# Designing a minibinder against a MarR family regulator

The target is a MarR family winged helix-turn-helix transcriptional regulator from Clostridiaceae, possibly a single domain of it.

Target sequence: MEMKFITKDQSVGKHVDIISRYLFYYINKQVEPYHLQKHSYKILIELYHQEGLCQEDLVTLLKLSKADIAKSVKKLIGLGYIHKEKDTEDKRIHHLYLTEKSLAIKDSIISILEDTSTILSQNISKEDIQITKKVMQQMAENILHASHTLKNS

Starting minibinder: GRAEVERRVAALAEVLDELEPRLPGAVAYLRRLIRKVRSSRHWRRKFGVLMTVLYNDFPSIARAYEAYLAR

Structure prediction before any mutation:
């Protein structure tokens, strides 16, 4: 009698976990020469989109802790990638702006992110990629809603 | 301008009122961001943050919002 085994389909959550961990590793290796590893490159991406954001805005947009954002902002200022200006009316608020140094590397950082998208898309049709984007965005909404429900209950 | 932003935020608030029974966590969170737009002197940036979060993170609510605006 041959040994029985059960082939089991992996959950969506298990797939997301593997993808998230290896994307984090891969991107951090690519941005390491710029000293943007961990979360710092994400802050630059947001500022390339919209300058003048404060740290509270970055917490909201990136869904990182206040401590993680503060550490990354301090690092980026020390490296000369961003500078901050005090708000004219509330001196506790600082607004963040790009420097020539961060503008000079913008295309390189964006290319790293585009390369990861190309890697993820290998052997997948354009139609399936579009469906995947829609479905994964809905799954992100579902878990964000559930998470905020826990915080409010 | 500010009046247009307020009209758009009010429309979103109406949509959130209708969705609250199904999506109370998401509604509570987006209402907090609406309050930041309404209370901040930096309403343009706060509105930009709100819209980014809405369209990137809450596509079903964004679709309801667009449907409301289109009437």
């Amino acid at each position: 009698m041959e040994m029985k085994f059960i082939t089991k389909d992996q959950s969506v959550g298990k797939h997301v976990d593997i993808i998230s961990r290896y994307l984090f590793y891969y991107i951090n290796k690519q941005v390491e020469p710029y000293h943007l590893q961990k979360h710092s490159y994400k802050i630059l991406i947001e500022l390339y989109h919209q300058e003048g954001l404060c740290q509270e805005d970055l917490v909201t947009l990136l869904k990182l802790s206040k401590a993680d954002i503060a550490k990354s902002v301090k690092k980026l200022i020390g490296l000369g990638y961003i500078h901050k200006e005090k708000d004219t009316e509330d001196k506790r608020i600082h607004h963040l702006y790009l420097t020539e140094k961060s503008l000079a590397i913008k295309d390189s950082i964006i290319s790293i992110l585009e390369d990861t998208s190309t890697i993820l898309s290998q052997n997948i049709s354009k139609e399936d990629i579009q469906i995947t984007k829609k479905v994964m965005q809905q799954m992100a909404e579902n878990i964000l809603h559930a998470s905020h429900t826990l915080k409010n209950s | 301008g500010r009046a247009e932003v307020e009209r758009r935020v009010a429309a979103l608030a109406e949509v959130l009122d209708e969705l609250e029974p199904r999506l109370p966590g998401a509604v509570a969170y987006l209402r907090r961001l609406i309050r930041k737009v309404r209370s901040s002197r930096h309403w343009r940036r706060k509105f930009g943050v709100l819209m980014t979060v809405l369209y990137n993170d809450f596509p079903s609510i964004a679709r309801a919002y667009e449907a409301y605006l289109a009437r």

All structures and effects described here come from computation, and none was measured experimentally.

## Binder helix 2 and its neighbours

The first trial makes the substitution A28M in the starting design, and the prediction is essentially unchanged. The alanine, in binder helix 2, only grazes target N152, whereas methionine reaches far enough to rest against it. That contact near the target's C-terminus seems to be worth little, and the starting design remains the running best.

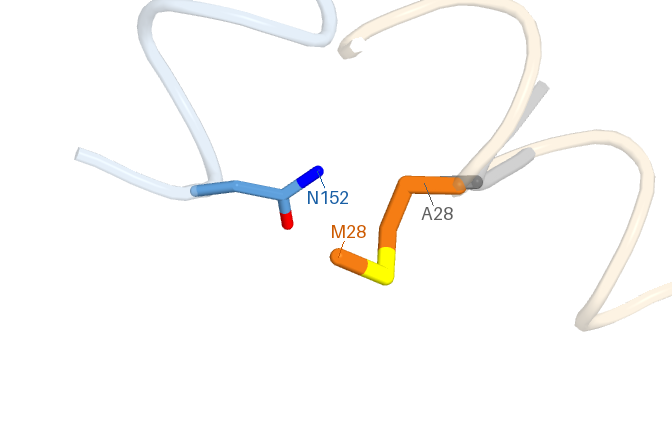
A28M beside target N152, with the old side chain in gray, the new one in orange and target residues in blue. Dashes in these pictures mark polar contacts in a single prediction; the description keeps to bonds found in a majority of the models.

Next comes P24D, and the predicted effect is strongly negative. The proline opens helix 2 and lies against target H145. With aspartate, the binder cannot be placed reliably, so there are no new contacts to read. Plausibly the ring both shapes the start of the helix and gives the histidine a nonpolar surface.

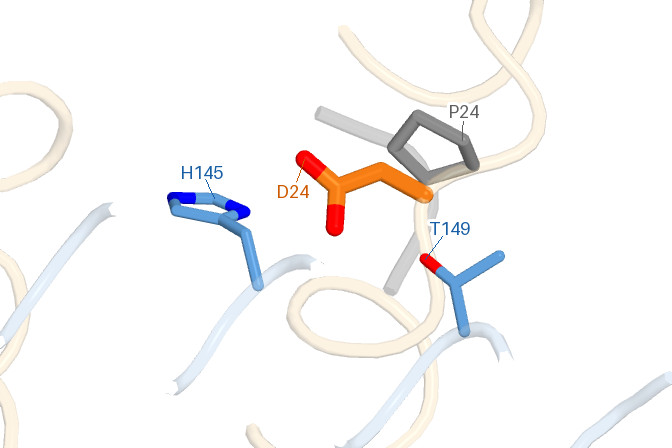
P24D with target H145 and T149.

Y29F/V49A comes out behind in the prediction. In helix 2, phenylalanine keeps the tyrosine's contact with target H148. In helix 3, valine touches target D57, T60 and L61, while alanine reaches only L61, although binder V53 now meets T60. An underfilled patch is a reasonable suspect, but the missing tyrosine hydroxyl could matter too.

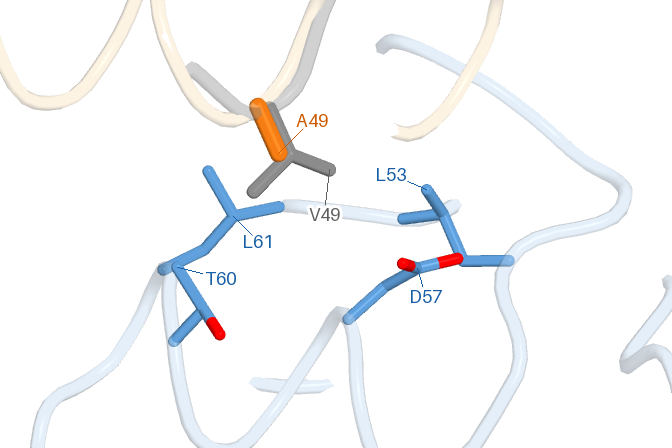
V49A with target L53, D57, T60 and L61.

## Binder helices 3 and 4

K46L/F58G is expected to be a much weaker binder. The lysine in helix 3 forms salt bridges with target E56 and D57, and the phenylalanine, in the loop that follows, lies across target E141 and L144. No dependable complex emerges for the variant. Leucine has no charge and glycine no side chain, so either substitution could be responsible.

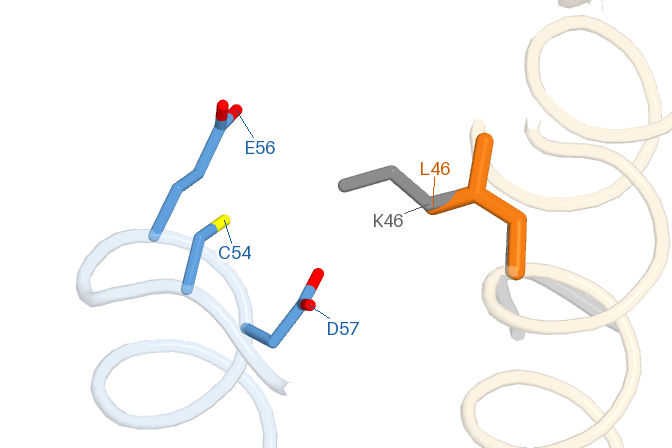
K46L with target C54, E56 and D57.

With V53Y, the design falls far behind in the prediction. This helix 3 valine only brushes target T60 and L61. Tyrosine presses against T60 and hydrogen-bonds to target H148, and binder F58 gains contact with target H145 and H148. However, binder Y55 and N56 lose their backbone hydrogen bonds to target Q137, and binder P59 leaves target E141. The large ring appears to win local contacts by shifting the binder out of position.

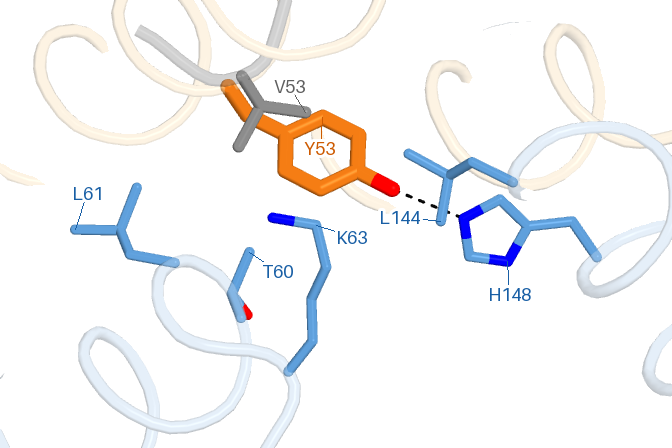
V53Y with target T60, L61, K63, L144 and H148.

P59L is predicted to weaken binding. At the start of helix 4, proline sits against target Q137 and E141. Leucine keeps the Q137 contact but meets E141 through a backbone hydrogen bond instead. The compact, rigid ring probably fits this turn better.

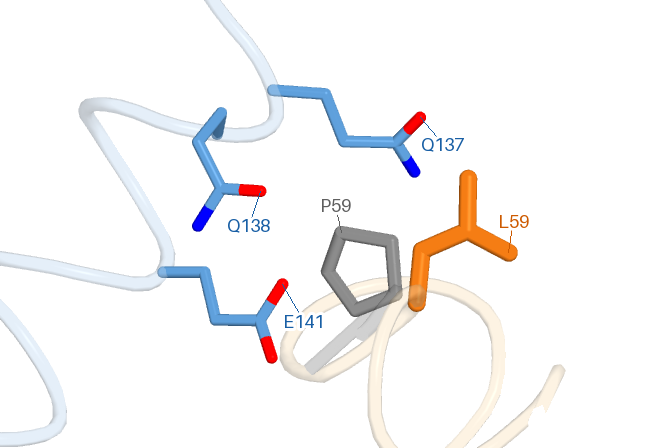
P59L with target Q137, Q138 and E141.

The substitution I61L makes no real difference to the score. Either side chain at this helix 4 position is only just within reach of target E141, so rearranging its branching has little to act on. The running best is still the starting design.

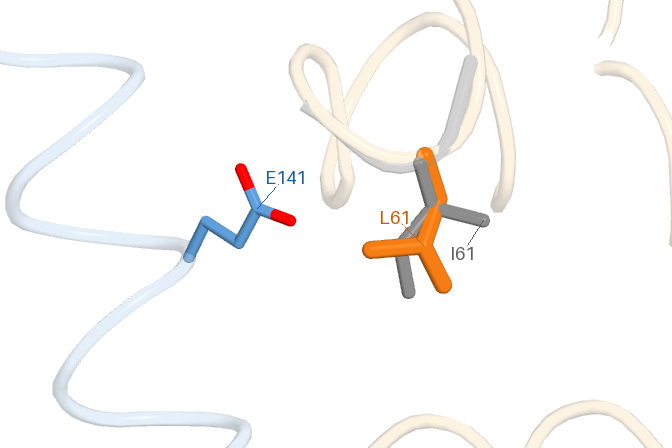
I61L beside target E141.

For T52R, the predicted effect is positive. Threonine in helix 3 touches target L61. Arginine preserves that contact and extends to a salt bridge with target E46. Its long aliphatic stem suits the leucine, and its charged tip finds a partner beyond threonine's reach, which likely explains the gain. T52R is carried forward as the new running best.

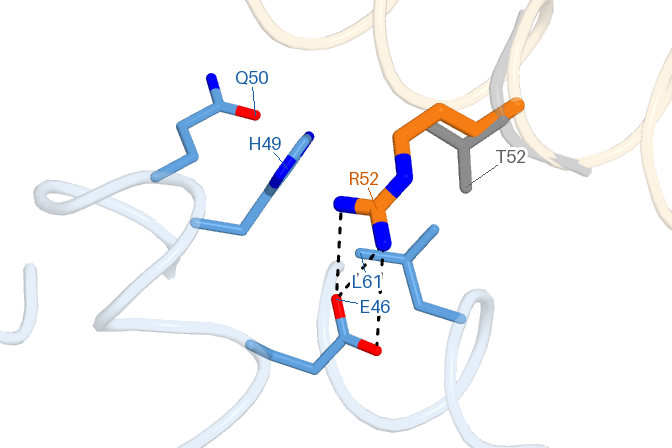
T52R with target E46, H49, Q50 and L61.

## Along the target's C-terminal helix

L23F is inferior to the running best by the score. Both residues, in the loop before helix 2, touch target H145, but the neighbours suffer. Binder P24 loses contact with H145, and the backbone hydrogen bonds from binder G25 to target T149 and from binder A26 to H145 disappear. Binder F58 now reaches H145 and binder H42 hydrogen-bonds to target H95, apparently without compensating. The ring probably unseats the start of helix 2.

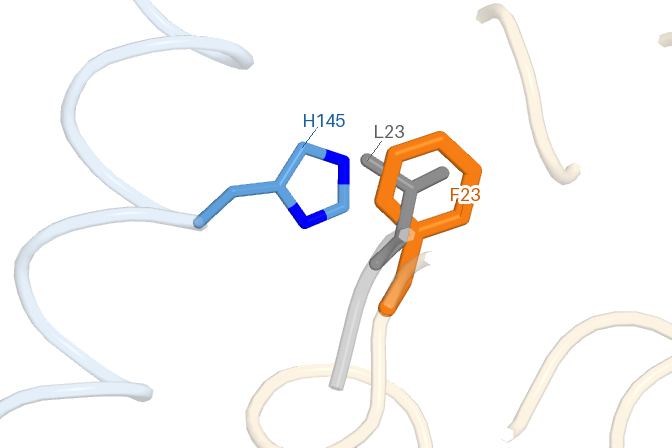
L23F beside target H145.

F58Y/P59E is predicted to weaken binding considerably. Tyrosine retains the contacts with target E141 and L144 and adds a hydrogen bond to target H148. Glutamate hydrogen-bonds to target Q137 but gives up the proline's contact with E141, whose charge it may also repel. Elsewhere, binder G25 and Y55 lose backbone hydrogen bonds to target T149 and Q137 respectively, and binder K36 fits less closely against target E56. The new bonds seem a poor trade, though neither substitution can be singled out.

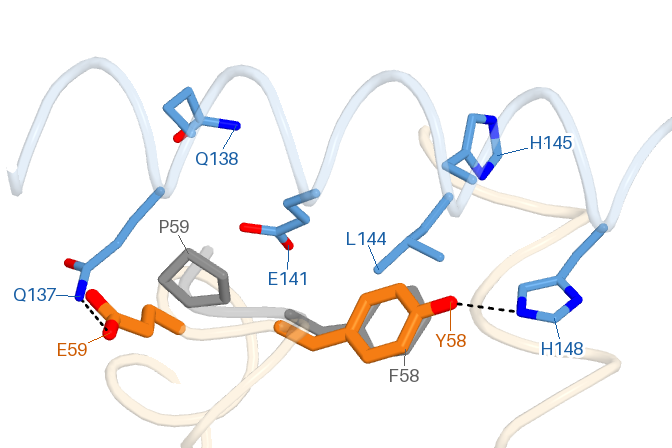
F58Y/P59E with target Q137, E141, L144 and H148.

The pair L23I/K36E has a large negative predicted effect. In helix 2, glutamate replaces the lysine's salt bridge to target E56 with two negative charges close together. Isoleucine still touches target H145, but binder residues 24 to 26 lose the same contacts as with L23F, while binder G25 gains a backbone hydrogen bond to target N152 and binder F58 meets H145. Repulsion and a displaced helix may both contribute.

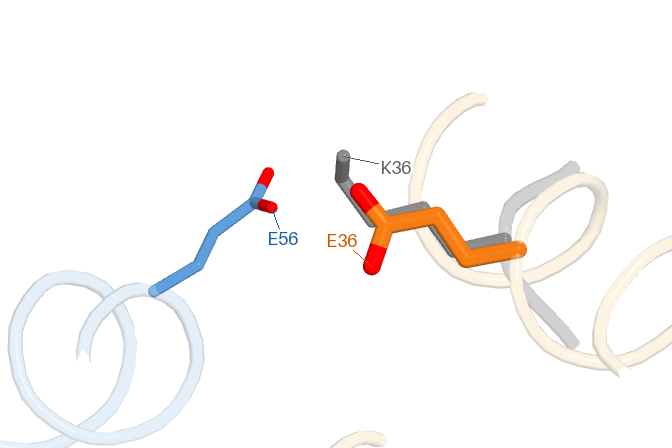
K36E beside target E56.

G25P/N56H comes out well behind in the prediction. Histidine, in helix 3, keeps the backbone hydrogen bond to target Q137. Proline rests against target H145, H148 and T149 but, lacking an amide hydrogen, cannot donate a backbone hydrogen bond, and the glycine's bonds to H145 and T149 are gone. Binder P24 and A26 also come away from H145. That points toward the proline, although N56H is never tested alone.

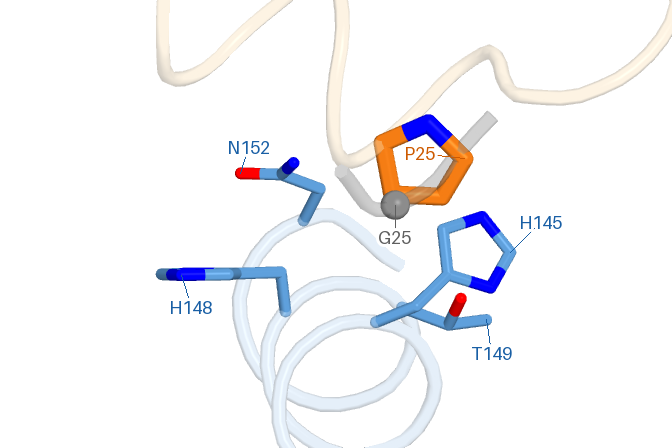
G25P with target H145, H148, T149 and N152.

## Around target T60 and H148

V53I/I61L is level with the running best in the prediction and is not kept. Isoleucine at binder position 53 makes fuller contact with target T60 and L61, while the leucine in helix 4 again hardly reaches target E141. Binder D57 loses some packing against target K63. Position 53 seems to have room for an extra methyl group, though not for the tyrosine tried earlier.

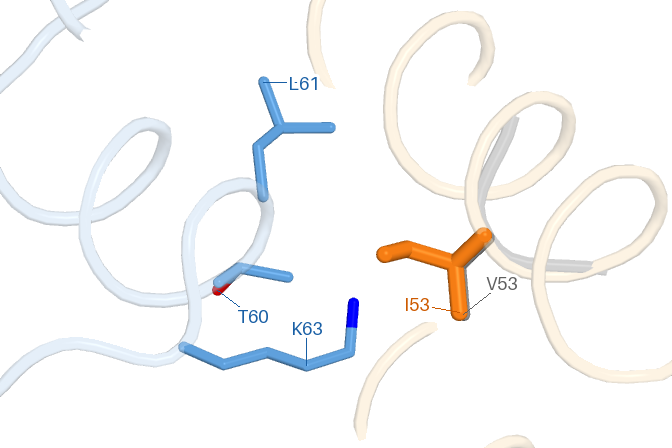
V53I with target T60, L61 and K63.

Y29H is expected to be a weaker binder. Histidine lies against target H148 as tyrosine does, and binder D57 again loses packing against target K63. Since that loss also accompanies a neutral result, the contacts offer little explanation. A smaller, more polar ring may simply cover H148 less well.

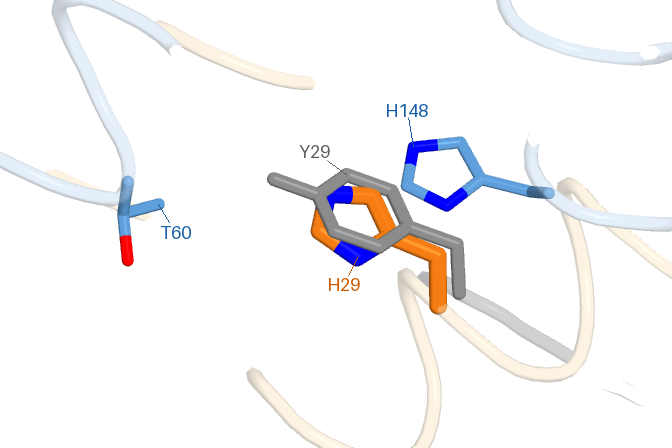
Y29H with target T60 and H148.

By the score, Y29F/S60A is far inferior. Phenylalanine again maintains contact with target H148. In helix 4, serine hydrogen-bonds to target E141 through both backbone and side chain, whereas alanine keeps only the backbone bond. A carboxylate is a good partner for a hydroxyl, so this loss is plausibly costly. Still, both trials containing Y29F fall behind, and its share is unresolved.

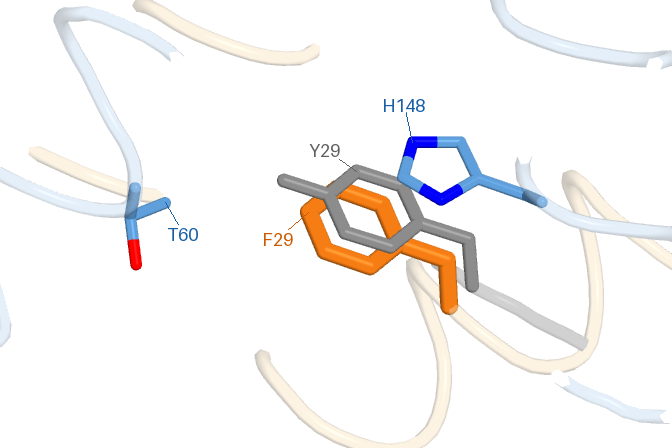
Y29F with target T60 and H148.

## The acidic patch at target E56 and D57

L23T/K46Y is predicted to weaken binding sharply. Tyrosine scarcely contacts target E56 and D57, so the lysine's salt bridges vanish, although binder R45 picks up D57. Threonine touches target H145, but binder residues 24 to 26 lose the same contacts as with phenylalanine or isoleucine. That recurring pattern suggests that leucine's particular shape positions this segment, though the cost cannot be divided between the substitutions.

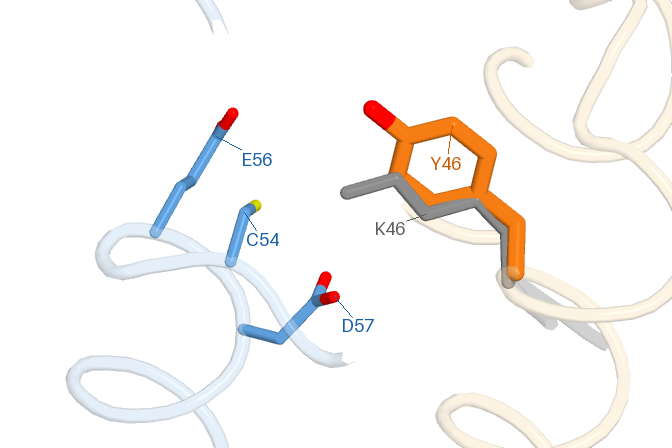
K46Y with target C54, E56 and D57.

K46R has a negative predicted effect. Arginine keeps the salt bridges to target E56 and D57, but its surroundings rearrange. Binder R45 leaves target G52, giving up a hydrogen bond to its backbone, and pairs with target D57, while binder K36 loses packing against E56. The bulkier guanidinium group may fit this site less well than lysine's small amino group.

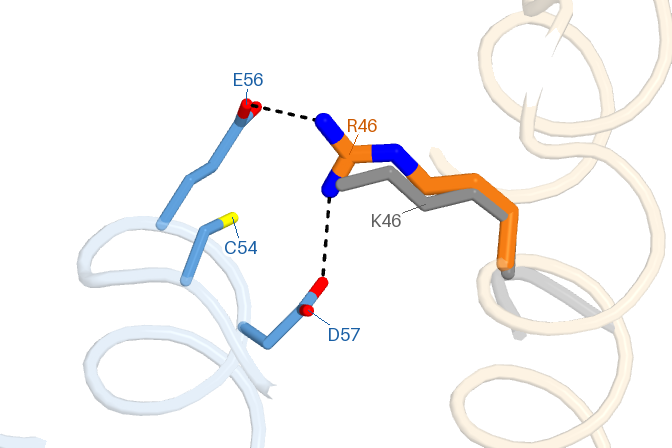
K46R with target C54, E56 and D57.

K36R/R41H comes out ahead in the prediction. Arginine at 36 keeps the packing and salt bridge with target E56 and adds a hydrogen bond to target T60. In the loop after helix 2, histidine at 41 stays against target E89 but exchanges that salt bridge for a hydrogen bond to target D87. Binder H42 also gains a hydrogen bond to target H95. The richer polar network may explain the gain, which belongs to the pair, and both substitutions join T52R in the running best.

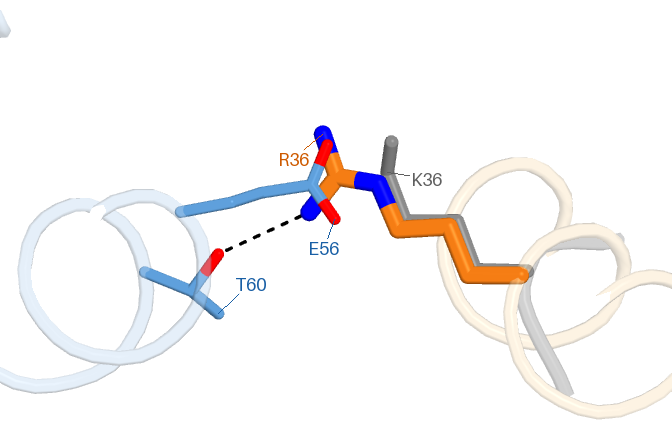
K36R with target E56 and T60.

Tried on this new background, K46R is predicted to weaken binding. Arginine now pairs with target D57 but not E56, whereas lysine bridges both. Together with the earlier K46R trial, this suggests that the site selects for shape as well as charge, and lysine stays.

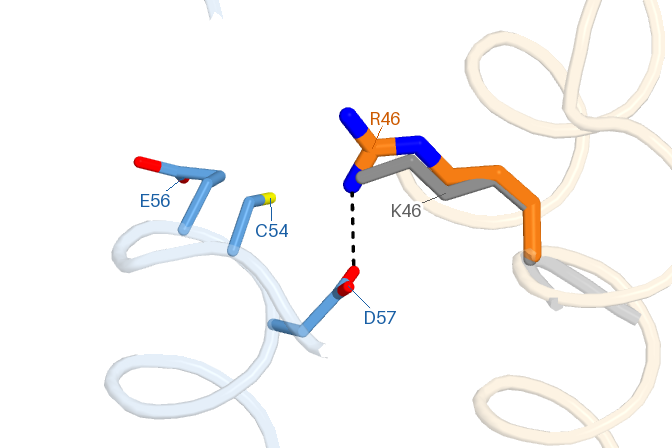
K46R on the updated binder, with target C54, E56 and D57.

## What the target asks of a binder

The best design overall carries K36R/R41H/T52R. It is far superior to the starting design by the score, and its interface is predicted with confidence.

Its sequence: GRAEVERRVAALAEVLDELEPRLPGAVAYLRRLIRRVRSSHHWRRKFGVLMRVLYNDFPSIARAYEAYLAR

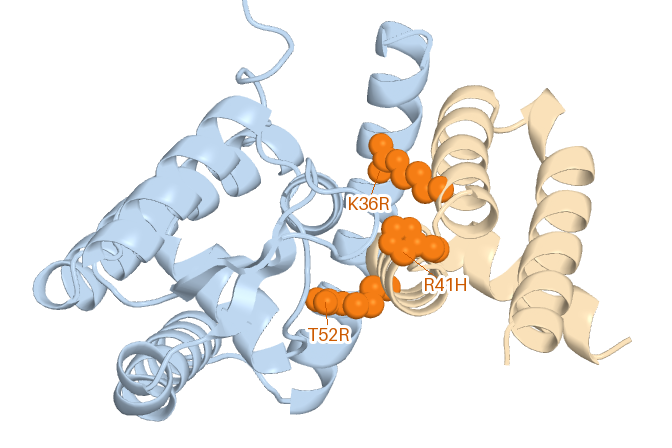
The whole final complex, with the target in pale blue, the binder in pale orange and the side chains that differ from the start as orange spheres.

The predictions favor positive side chains of the right reach opposite the target's acidic residues. Binder R52 pairs with target E46 while lying against target H49 and L61, binder R36 engages target E56 and T60, and binder K46 bridges target E56 and D57. Binder H41 and H42 provide hydrogen bonds around target D87 and H95, although H41 is supported only together with R36. An acid at binder position 36, or a replacement for lysine at 46, even arginine, appears only in designs that fall behind.

Along the target's C-terminal helix, the predictions favor preserving the existing fit. Binder L23, P24, G25 and A26 seat the start of helix 2 against target H145 and T149, and binder Y29 covers target H148. Binder F58, P59 and S60 offer an aromatic ring, a rigid turn and a hydroxyl around target E141, with the backbone of binder Y55 and N56 holding target Q137. Between these regions, modest aliphatic side chains suit target T60 and L61: valine at binder position 49, and valine or isoleucine at 53.

Binder positions 28 and 61 tolerate the substitutions tried but offer no predicted gain. Above all, the predictions argue against added bulk or new side-chain contacts that come at the expense of the backbone hydrogen bonds to target Q137, H145 and T149.